# Reshaping a minibinder against a DUF479 protein

The target was a DUF479 domain-containing protein from Thiotrichales.

Target sequence: MNWLAHLHIASVVDADRTGSLLPDIVNPSNLALFTPAQQHAIKLHQAIDHFTDRHPVVQRSKTYISPPYTRFAGVLVDIFYDYCLSYHWHNYTQQPLDAFIRDIHNELKRQIPELPSSGQNVVQRMIEQQWLNTYSTHEGIQQSLGRIAQRMKRPVELAAAVELLQQHETAFMLDFQEFYPALLRHIREQ

Starting binder: MRYFLDLLDNRNFEEFLFHAEELLNHPAITESGADALRRFRRLYVHGGSPDEEDIEELEEVVRSL

Predicted starting complex, target first:
């Protein structure tokens, strides 16, 4: 799952929300460096990704990702599922999405000084460029994919991959609506 | 697998990223190895870079495949 989904699930199960992003920002291997709440959130993040990557519905969604984007199917489906989550947001929580994201940004701003410098830069860009807000629209996704493409030497136009979301939007939405309740049920049963 | 170790030794993360999905789909991948690869991929595509501890873990993942 991508970052909006990780944050939402942490909120649903009353886990440390900013701690749920730590495995993507810092090396989590030395658990002694983290509070018990952060250790729990790290394990939650890993459990979410383990269940997601092996799930037959997620594997089906990856089949919509055609060449030349096949090597990025995991990245694309994760981002497209954050789009589906934002579209269906009111089905899963009462707090408005913009208020949720604003609260998250404030929590992250308070924790930035405690991160390694590489993690500080990533979190700073996420807040400044409104990545959580931009996943809610096709235009915002296209801009985000354009930024990701700048990290690659090979000529892959990831920004154009938003066309796969446009072409398969109903299928991605149906897959997400099947998958996300199963993920939430799995996490609650742990 | 020597090719992927050479990429990491040379800090060629742009090329290593291109293979991340393939390595995640490898039949011998462990859950901890998959976690290290997913962390690298998300960190790197978002403008971060792996530190020395991350690189050592990625090397261990590659050696285990």
């Amino acid at each position: 799952m991508n970052w909006l989904a990780h944050l939402h699930i942490a909120s649903v199960v009353d886990a440390d929300r900013t701690g749920s992003l730590l495995p993507d920002i810092v090396n989590p291997s030395n658990l002694a460096l983290f509070t018990p709440a952060q250790q729990h959130a790290i394990k939650l993040h890993q459990a979410i990704d383990h269940f997601t990557d092996r799930h037959p519905v997620v594997q089906r969604s990856k089949t919509y990702i055609s060449p030349p984007y096949t090597r990025f199917a995991g990245v694309l489906v994760d981002i497209f599922y954050d789009y589906c989550l934002s579209y269906h947001w009111h089905n899963y929580t009462q707090q408005p999405l913009d208020a949720f994201i604003r609260d998250i940004h404030n929590e992250l701003k308070r924790q930035i000084p405690e991160l390694p410098s590489s993690g500080q830069n990533v979190v700073q860009r996420m807040i400044e460029q409104q990545w959580l807000n931009t996943y809610s629209t096709h235009e915002g996704i296209q801009q985000s994919l354009g930024r990701i493409a700048q990290r690659m030497k090979r000529p892959v136009e990831l920004a154009a991959a938003v066309e796969l979301l446009q072409q398969h939007e109903t299928a991605f939405m149906l897959d997400f609506q099947e998958f996300y309740p199963a993920l939430l049920r799995h996490i609650r049963e742990q | 697998m020597r090719y992927f170790l050479d990429l990491l030794d040379n800090r060629n993360f742009e090329e290593f990223l291109f293979h991340a999905e393939e390595l995640l789909n490898h039949p011998a991948i462990t859950e901890s190895g998959a976690d290290a690869l997913r962390r690298f991929r998300r960190l790197y595509v978002h403008g971060g870079s792996p530190d020395e501890e991350d690189i050592e873990e990625l090397e261990e993942v590659v050696r285990s495949l």

No binding measurements enter this account; every structure and every effect is a prediction.

## Helices 2 and 3 of the binder

The first variant altered the binder by Glu14Tyr and His46Met, and its predicted grip on the target loosened. On helix 2, Tyr14 kept the packing against target Lys153 and added Met152. At the end of helix 3, Met46 still lay against target Trp3 and Trp131 and reached Tyr135, but the backbone hydrogen bond from position 46 to target Arg125 disappeared. Extra nonpolar contact apparently did not pay here, though either swap could have been responsible.

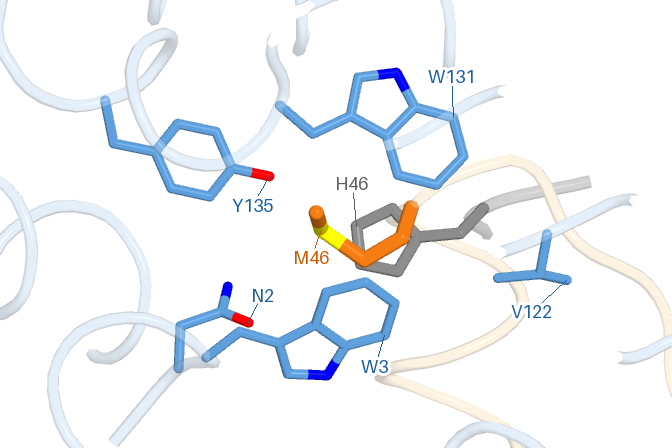
His46Met beside target Trp3, Trp131 and Tyr135, with the old side chain in gray, the new one in orange and target residues in blue. Throughout, dashed lines are the polar contacts of just the one model drawn; only those that persist from model to model count as bonds in the text.

With Glu31Val and Leu43Ile, both on helix 3, predicted engagement of the target waned sharply. Glu31 had formed a hydrogen bond with target His50 and a salt bridge with Arg54. Valine could offer neither and merely packed against His50. Position 43 only grazed the target before and after, so the lost polar contacts were the likelier cause.

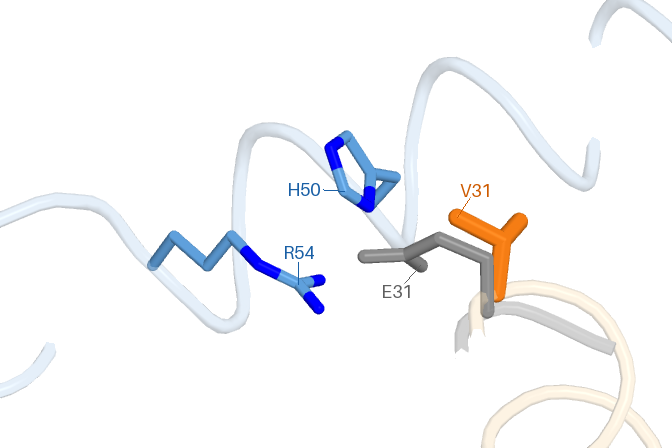
Glu31Val with target His50 and Arg54.

The Glu21Thr and Arg42Leu variant looked likely to bind far less tightly than the baseline. The binder could no longer be placed on the target with confidence, leaving only the old contacts to interpret. Glu21 had paired with target Lys62. Arg42 had formed salt bridges with target Asp24, Asp49 and Asp78, plus hydrogen bonds to His45 and the Met1 backbone. Leucine would leave that acidic cluster without a countercharge, a plausible source of the damage.

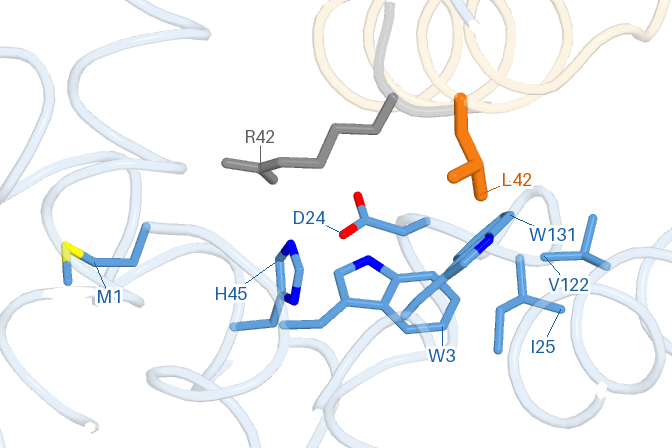
Arg42Leu with target Met1, Asp24 and His45.

## The end of helix 3 and its surroundings

Put simply, Leu43Lys and Tyr44Phe were predicted to make the binder stick more tightly. Where Leu43 had hardly reached the target, the longer lysine packed along Asp24, Ile25 and Val26, bringing positive charge toward an acidic area. Phe44 preserved the packing and backbone hydrogen bond with target Arg151 and added Met152, a good partner for a nonpolar ring. Either gain could have mattered, and both swaps entered the baseline.

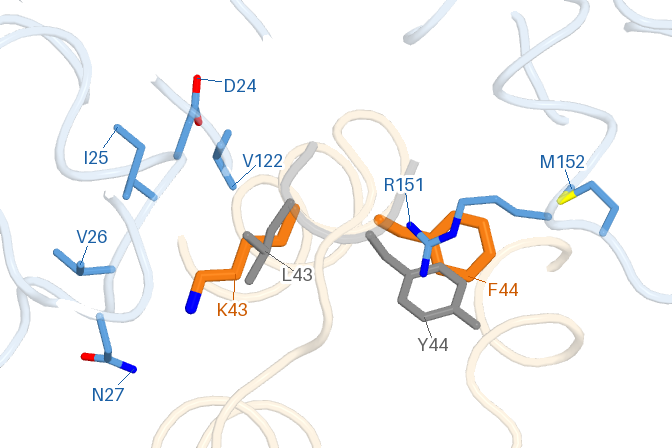
Leu43Lys and Tyr44Phe with target Asp24, Ile25, Val26, Arg151 and Met152.

The binder was next altered by Leu17Tyr and Phe44Leu, which greatly loosened its modelled grip. Tyr17, on helix 2, added target Phe72 to the existing Met152 contact. Leu44 kept the backbone hydrogen bond to target Arg151 but stopped packing against it and Met152. The broad ring at position 44 may have covered a surface that leucine could not.

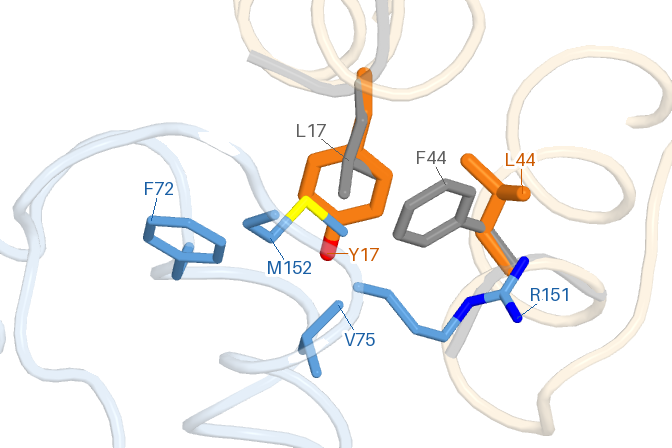
Leu17Tyr and Phe44Leu with target Phe72, Arg151 and Met152.

For the Ile29Tyr and Arg39Glu variant, computed engagement fell steeply. Binder loop position 29 had no lasting target contact with either side chain. Arg39, on helix 3, had rested on target Pro23, Asn27 and Pro28, whereas Glu39 kept only Pro23 and formed a hydrogen bond with Gln46. The charge reversal near target Asp24 may have hurt, as may the shorter reach, although an effect of Tyr29 on the binder's fold could not be excluded.

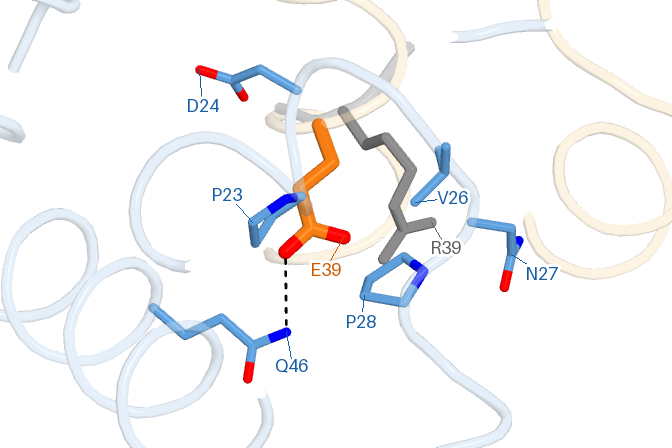
Arg39Glu with target Pro23, Asn27, Pro28 and Gln46.

A variant carrying Ile29Gln and Asp54Gln was expected to bind less tightly than the baseline. Position 29 again stayed clear of the target. On helix 4, Asp54 had packed against target Asn27 and formed a hydrogen bond with it, but neutral Gln54 only brushed it. Binder Lys43 also slipped off target Ile25 and Val26, suggesting a looser fit along this edge.

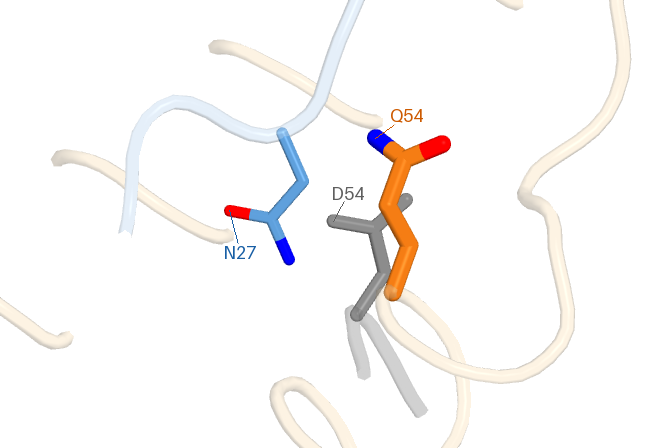
Asp54Gln with target Asn27.

## Helix 2 and the charged face of helix 3

In short, Glu21Tyr and Val45Ile were predicted to make the binder stick far less tightly. Glu21 had engaged target Lys62 through a salt bridge, Arg71 through packing and the Gly74 backbone through a hydrogen bond. Tyr21 traded these for packing on Gly74 and Val75, and binder Phe18 lost its backbone hydrogen bond to Arg71. Ile45 touched target Val75 and Ile148 just as valine had, so removing the acid from a basic patch was the more evident liability.

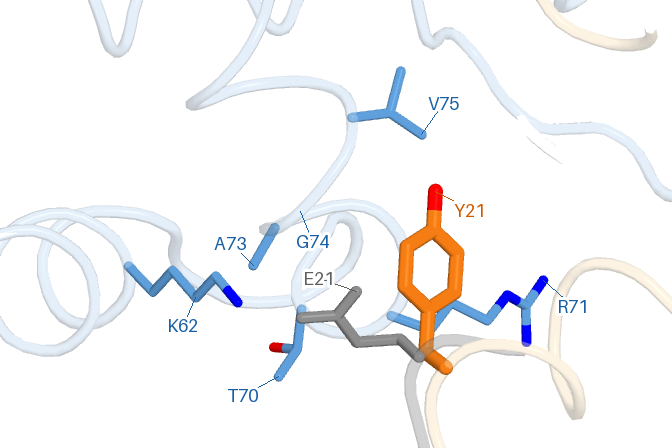
Glu21Tyr with target Lys62, Arg71, Gly74 and Val75.

Altering the binder by Arg39Met and Arg42Lys weakened its predicted hold. Met39 stayed on target Pro23 and Pro28 but left Asn27. Lys42 retained salt bridges to target Asp24 and Asp49 and gained a hydrogen bond to His6, yet lost Asp78. Arginine's wide guanidinium group can probably span this cluster better than lysine's compact amine.

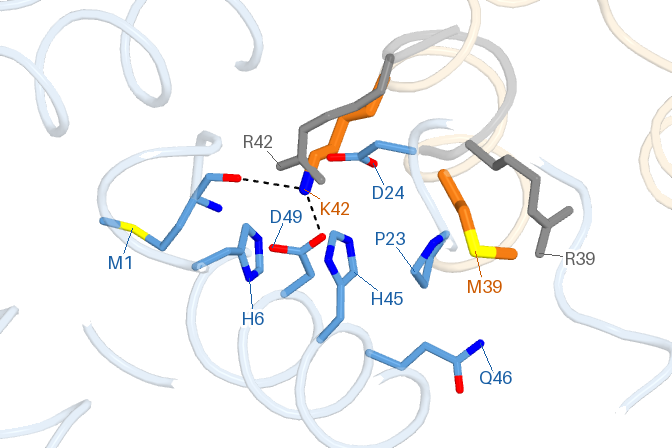
Arg42Lys and Arg39Met with target His6, Pro23, Asp24 and Asp49.

With Glu14Ser and Phe18Tyr, modelled engagement intensified. Ser14 gave up a salt bridge to target Lys153 but formed a hydrogen bond with its backbone and packed against Met152, perhaps because a small side chain could settle close to this loop. Tyr18 kept phenylalanine's contacts with target Arg71, Phe72, Met152, Arg154 and Val156, and no new partner explained any benefit from its hydroxyl. The pair joined the baseline.

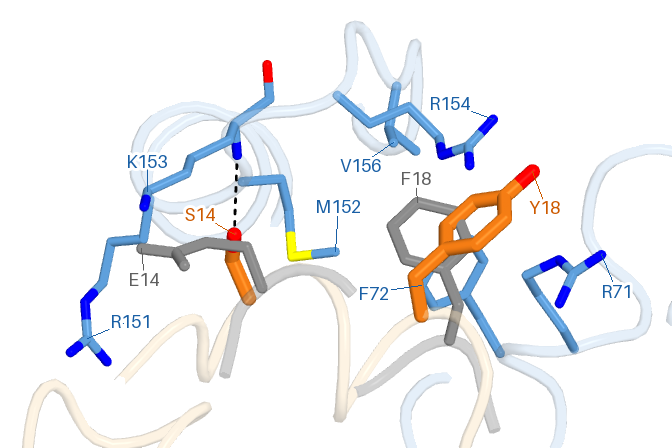
Phe18Tyr and Glu14Ser with target Arg71, Phe72, Met152, Lys153, Arg154 and Val156.

The Leu17Val and Lys43Glu variant was expected to bind much more weakly than this new baseline. Val17 still touched target Met152. Lys43 had lain along target Asp24 and Ile25, but Glu43 made no sustained contact, and neighboring Arg42 lost its packing on target Asp49. Repulsion between Glu43 and Asp24 was a reasonable explanation, though the smaller residue at 17 may have contributed.

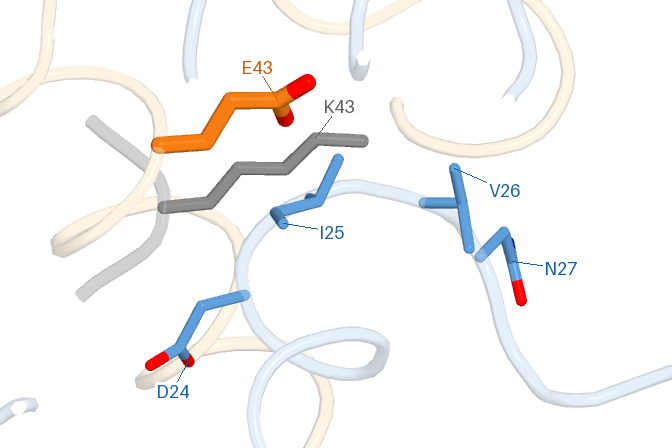
Lys43Glu with target Asp24, Ile25, Val26 and Asn27.

## Helices 3 and 4 near the target's loops

Arg41Gln and Lys43Phe left the binder predicted to stick about as well as before. Gln41 packed against target Val75 as arginine had. Phe43 left target Asp24 and spread over Ile25, Val26, Asn27 and Pro28, while contacts at binder positions 14 and 18 thinned. Position 43 thus seemed not to require positive charge, perhaps because packing could substitute. The baseline kept Arg41 and Lys43.

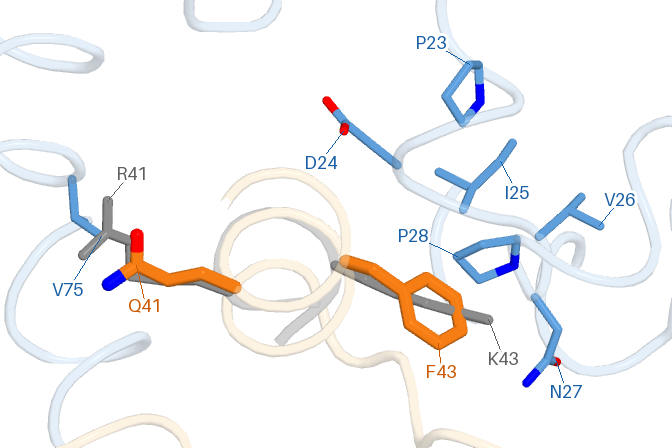
Lys43Phe and Arg41Gln with target Asp24 through Pro28 and Val75.

The binder was then changed by Arg39Trp and Asp54Pro, and its computed grip slackened greatly. Trp39 extended a contact with target Pro28 to include Asp24, Val26 and Asn27, with a hydrogen bond to the Val26 backbone. Pro54 stopped packing against target Asn27 and reached it only through a backbone hydrogen bond. Proline removed a negative charge and may have strained helix 4, or the bulky tryptophan may have displaced the binder, whose Glu31 lost its salt bridge to target Arg54.

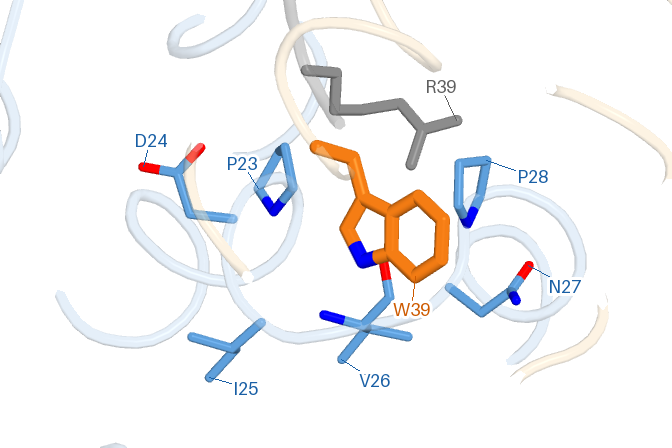
Arg39Trp with target Asp24, Val26, Asn27 and Pro28.

Predicted engagement by the Arg38Tyr and Phe44Met variant declined. Tyr38 packed against target Asp53 as arginine had and removed a positive charge near target Arg54, which might have been expected to help. Met44, however, kept only the backbone hydrogen bond to target Arg151 and lost the packing there and on Met152. This echoed Leu44 and again pointed toward a ring at that position.

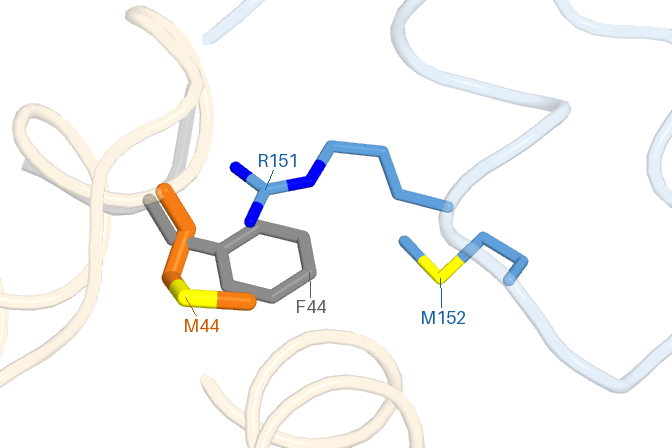
Phe44Met with target Arg151 and Met152.

The Ala20Ser and Asp54Glu variant was expected to bind more tightly than the baseline. Position 20, on helix 2, made no regular target contact before or after. Glu54 packed against target Asn27 without aspartate's hydrogen bond, while binder Asp51 gained a hydrogen bond to Asn27 and Lys43 gained one to the target's Val26 backbone. The contacts did not clearly explain the gain, although glutamate, unlike glutamine or proline, preserved the negative charge. Both swaps were kept.

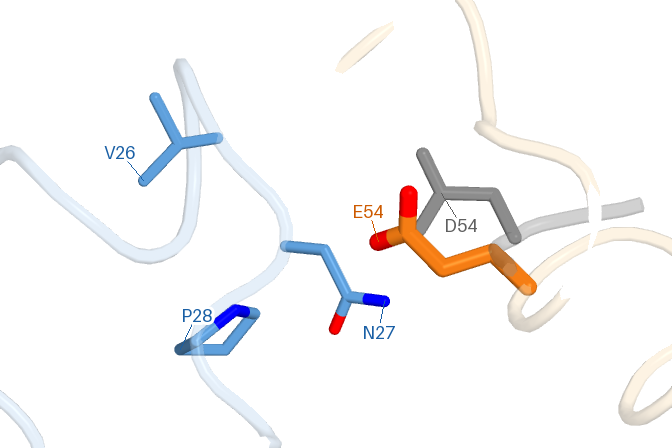
Asp54Glu with target Val26, Asn27 and Pro28.

## The interface as a whole

The best design combined Glu14Ser, Phe18Tyr, Ala20Ser, Leu43Lys, Tyr44Phe and Asp54Glu. It had a confidently modelled interface and was predicted to bind far better than the starting binder.

Final binder: MRYFLDLLDNRNFSEFLYHSEELLNHPAITESGADALRRFRRKFVHGGSPDEEEIEELEEVVRSL

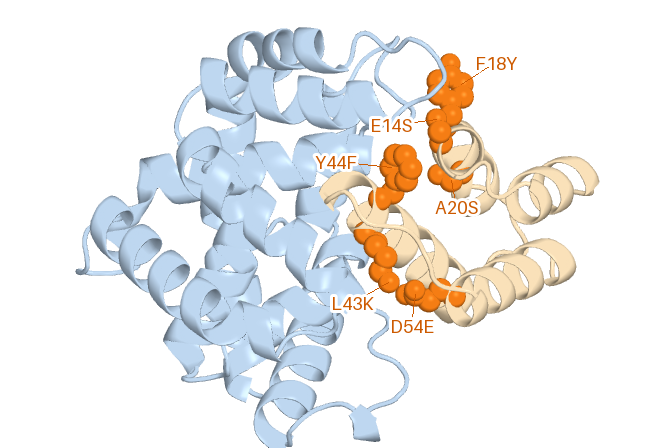
The final complex, with the target in pale blue, the binder in pale orange and side chains that differ from the start as orange spheres.

Because the swaps came in pairs, each positional preference remained an inference. On helix 3, the predictions favored arginine at 42, which finally paired with target Asp49, Asp53 and Asp78, and glutamate at 31, facing target Arg54. They favored an aromatic ring at 44 against target Arg151 and Met152, and lysine at 43, with phenylalanine apparently tolerated. Binder Val45 against target Val75 and Ile148, and His46 against target Trp3 and Trp131, completed that face.

On helix 2, the predictions favored a small polar residue at 14, leucine at 17 and an aromatic residue at 18 against the target loops bearing Phe72 and Met152, with glutamate at 21 beside target Arg71. On helix 4, they favored an acid at 54 near target Asn27.

They argued against an acid at 43, nonaromatic residues at 44, loss of the charges at 21, 31 or 42, and proline at 54. Every variant replacing Arg39 also fared worse, although that residue had no steady contact in the final model. Added bulk at 14, 17 or 39 touched more of the target without improving predicted binding.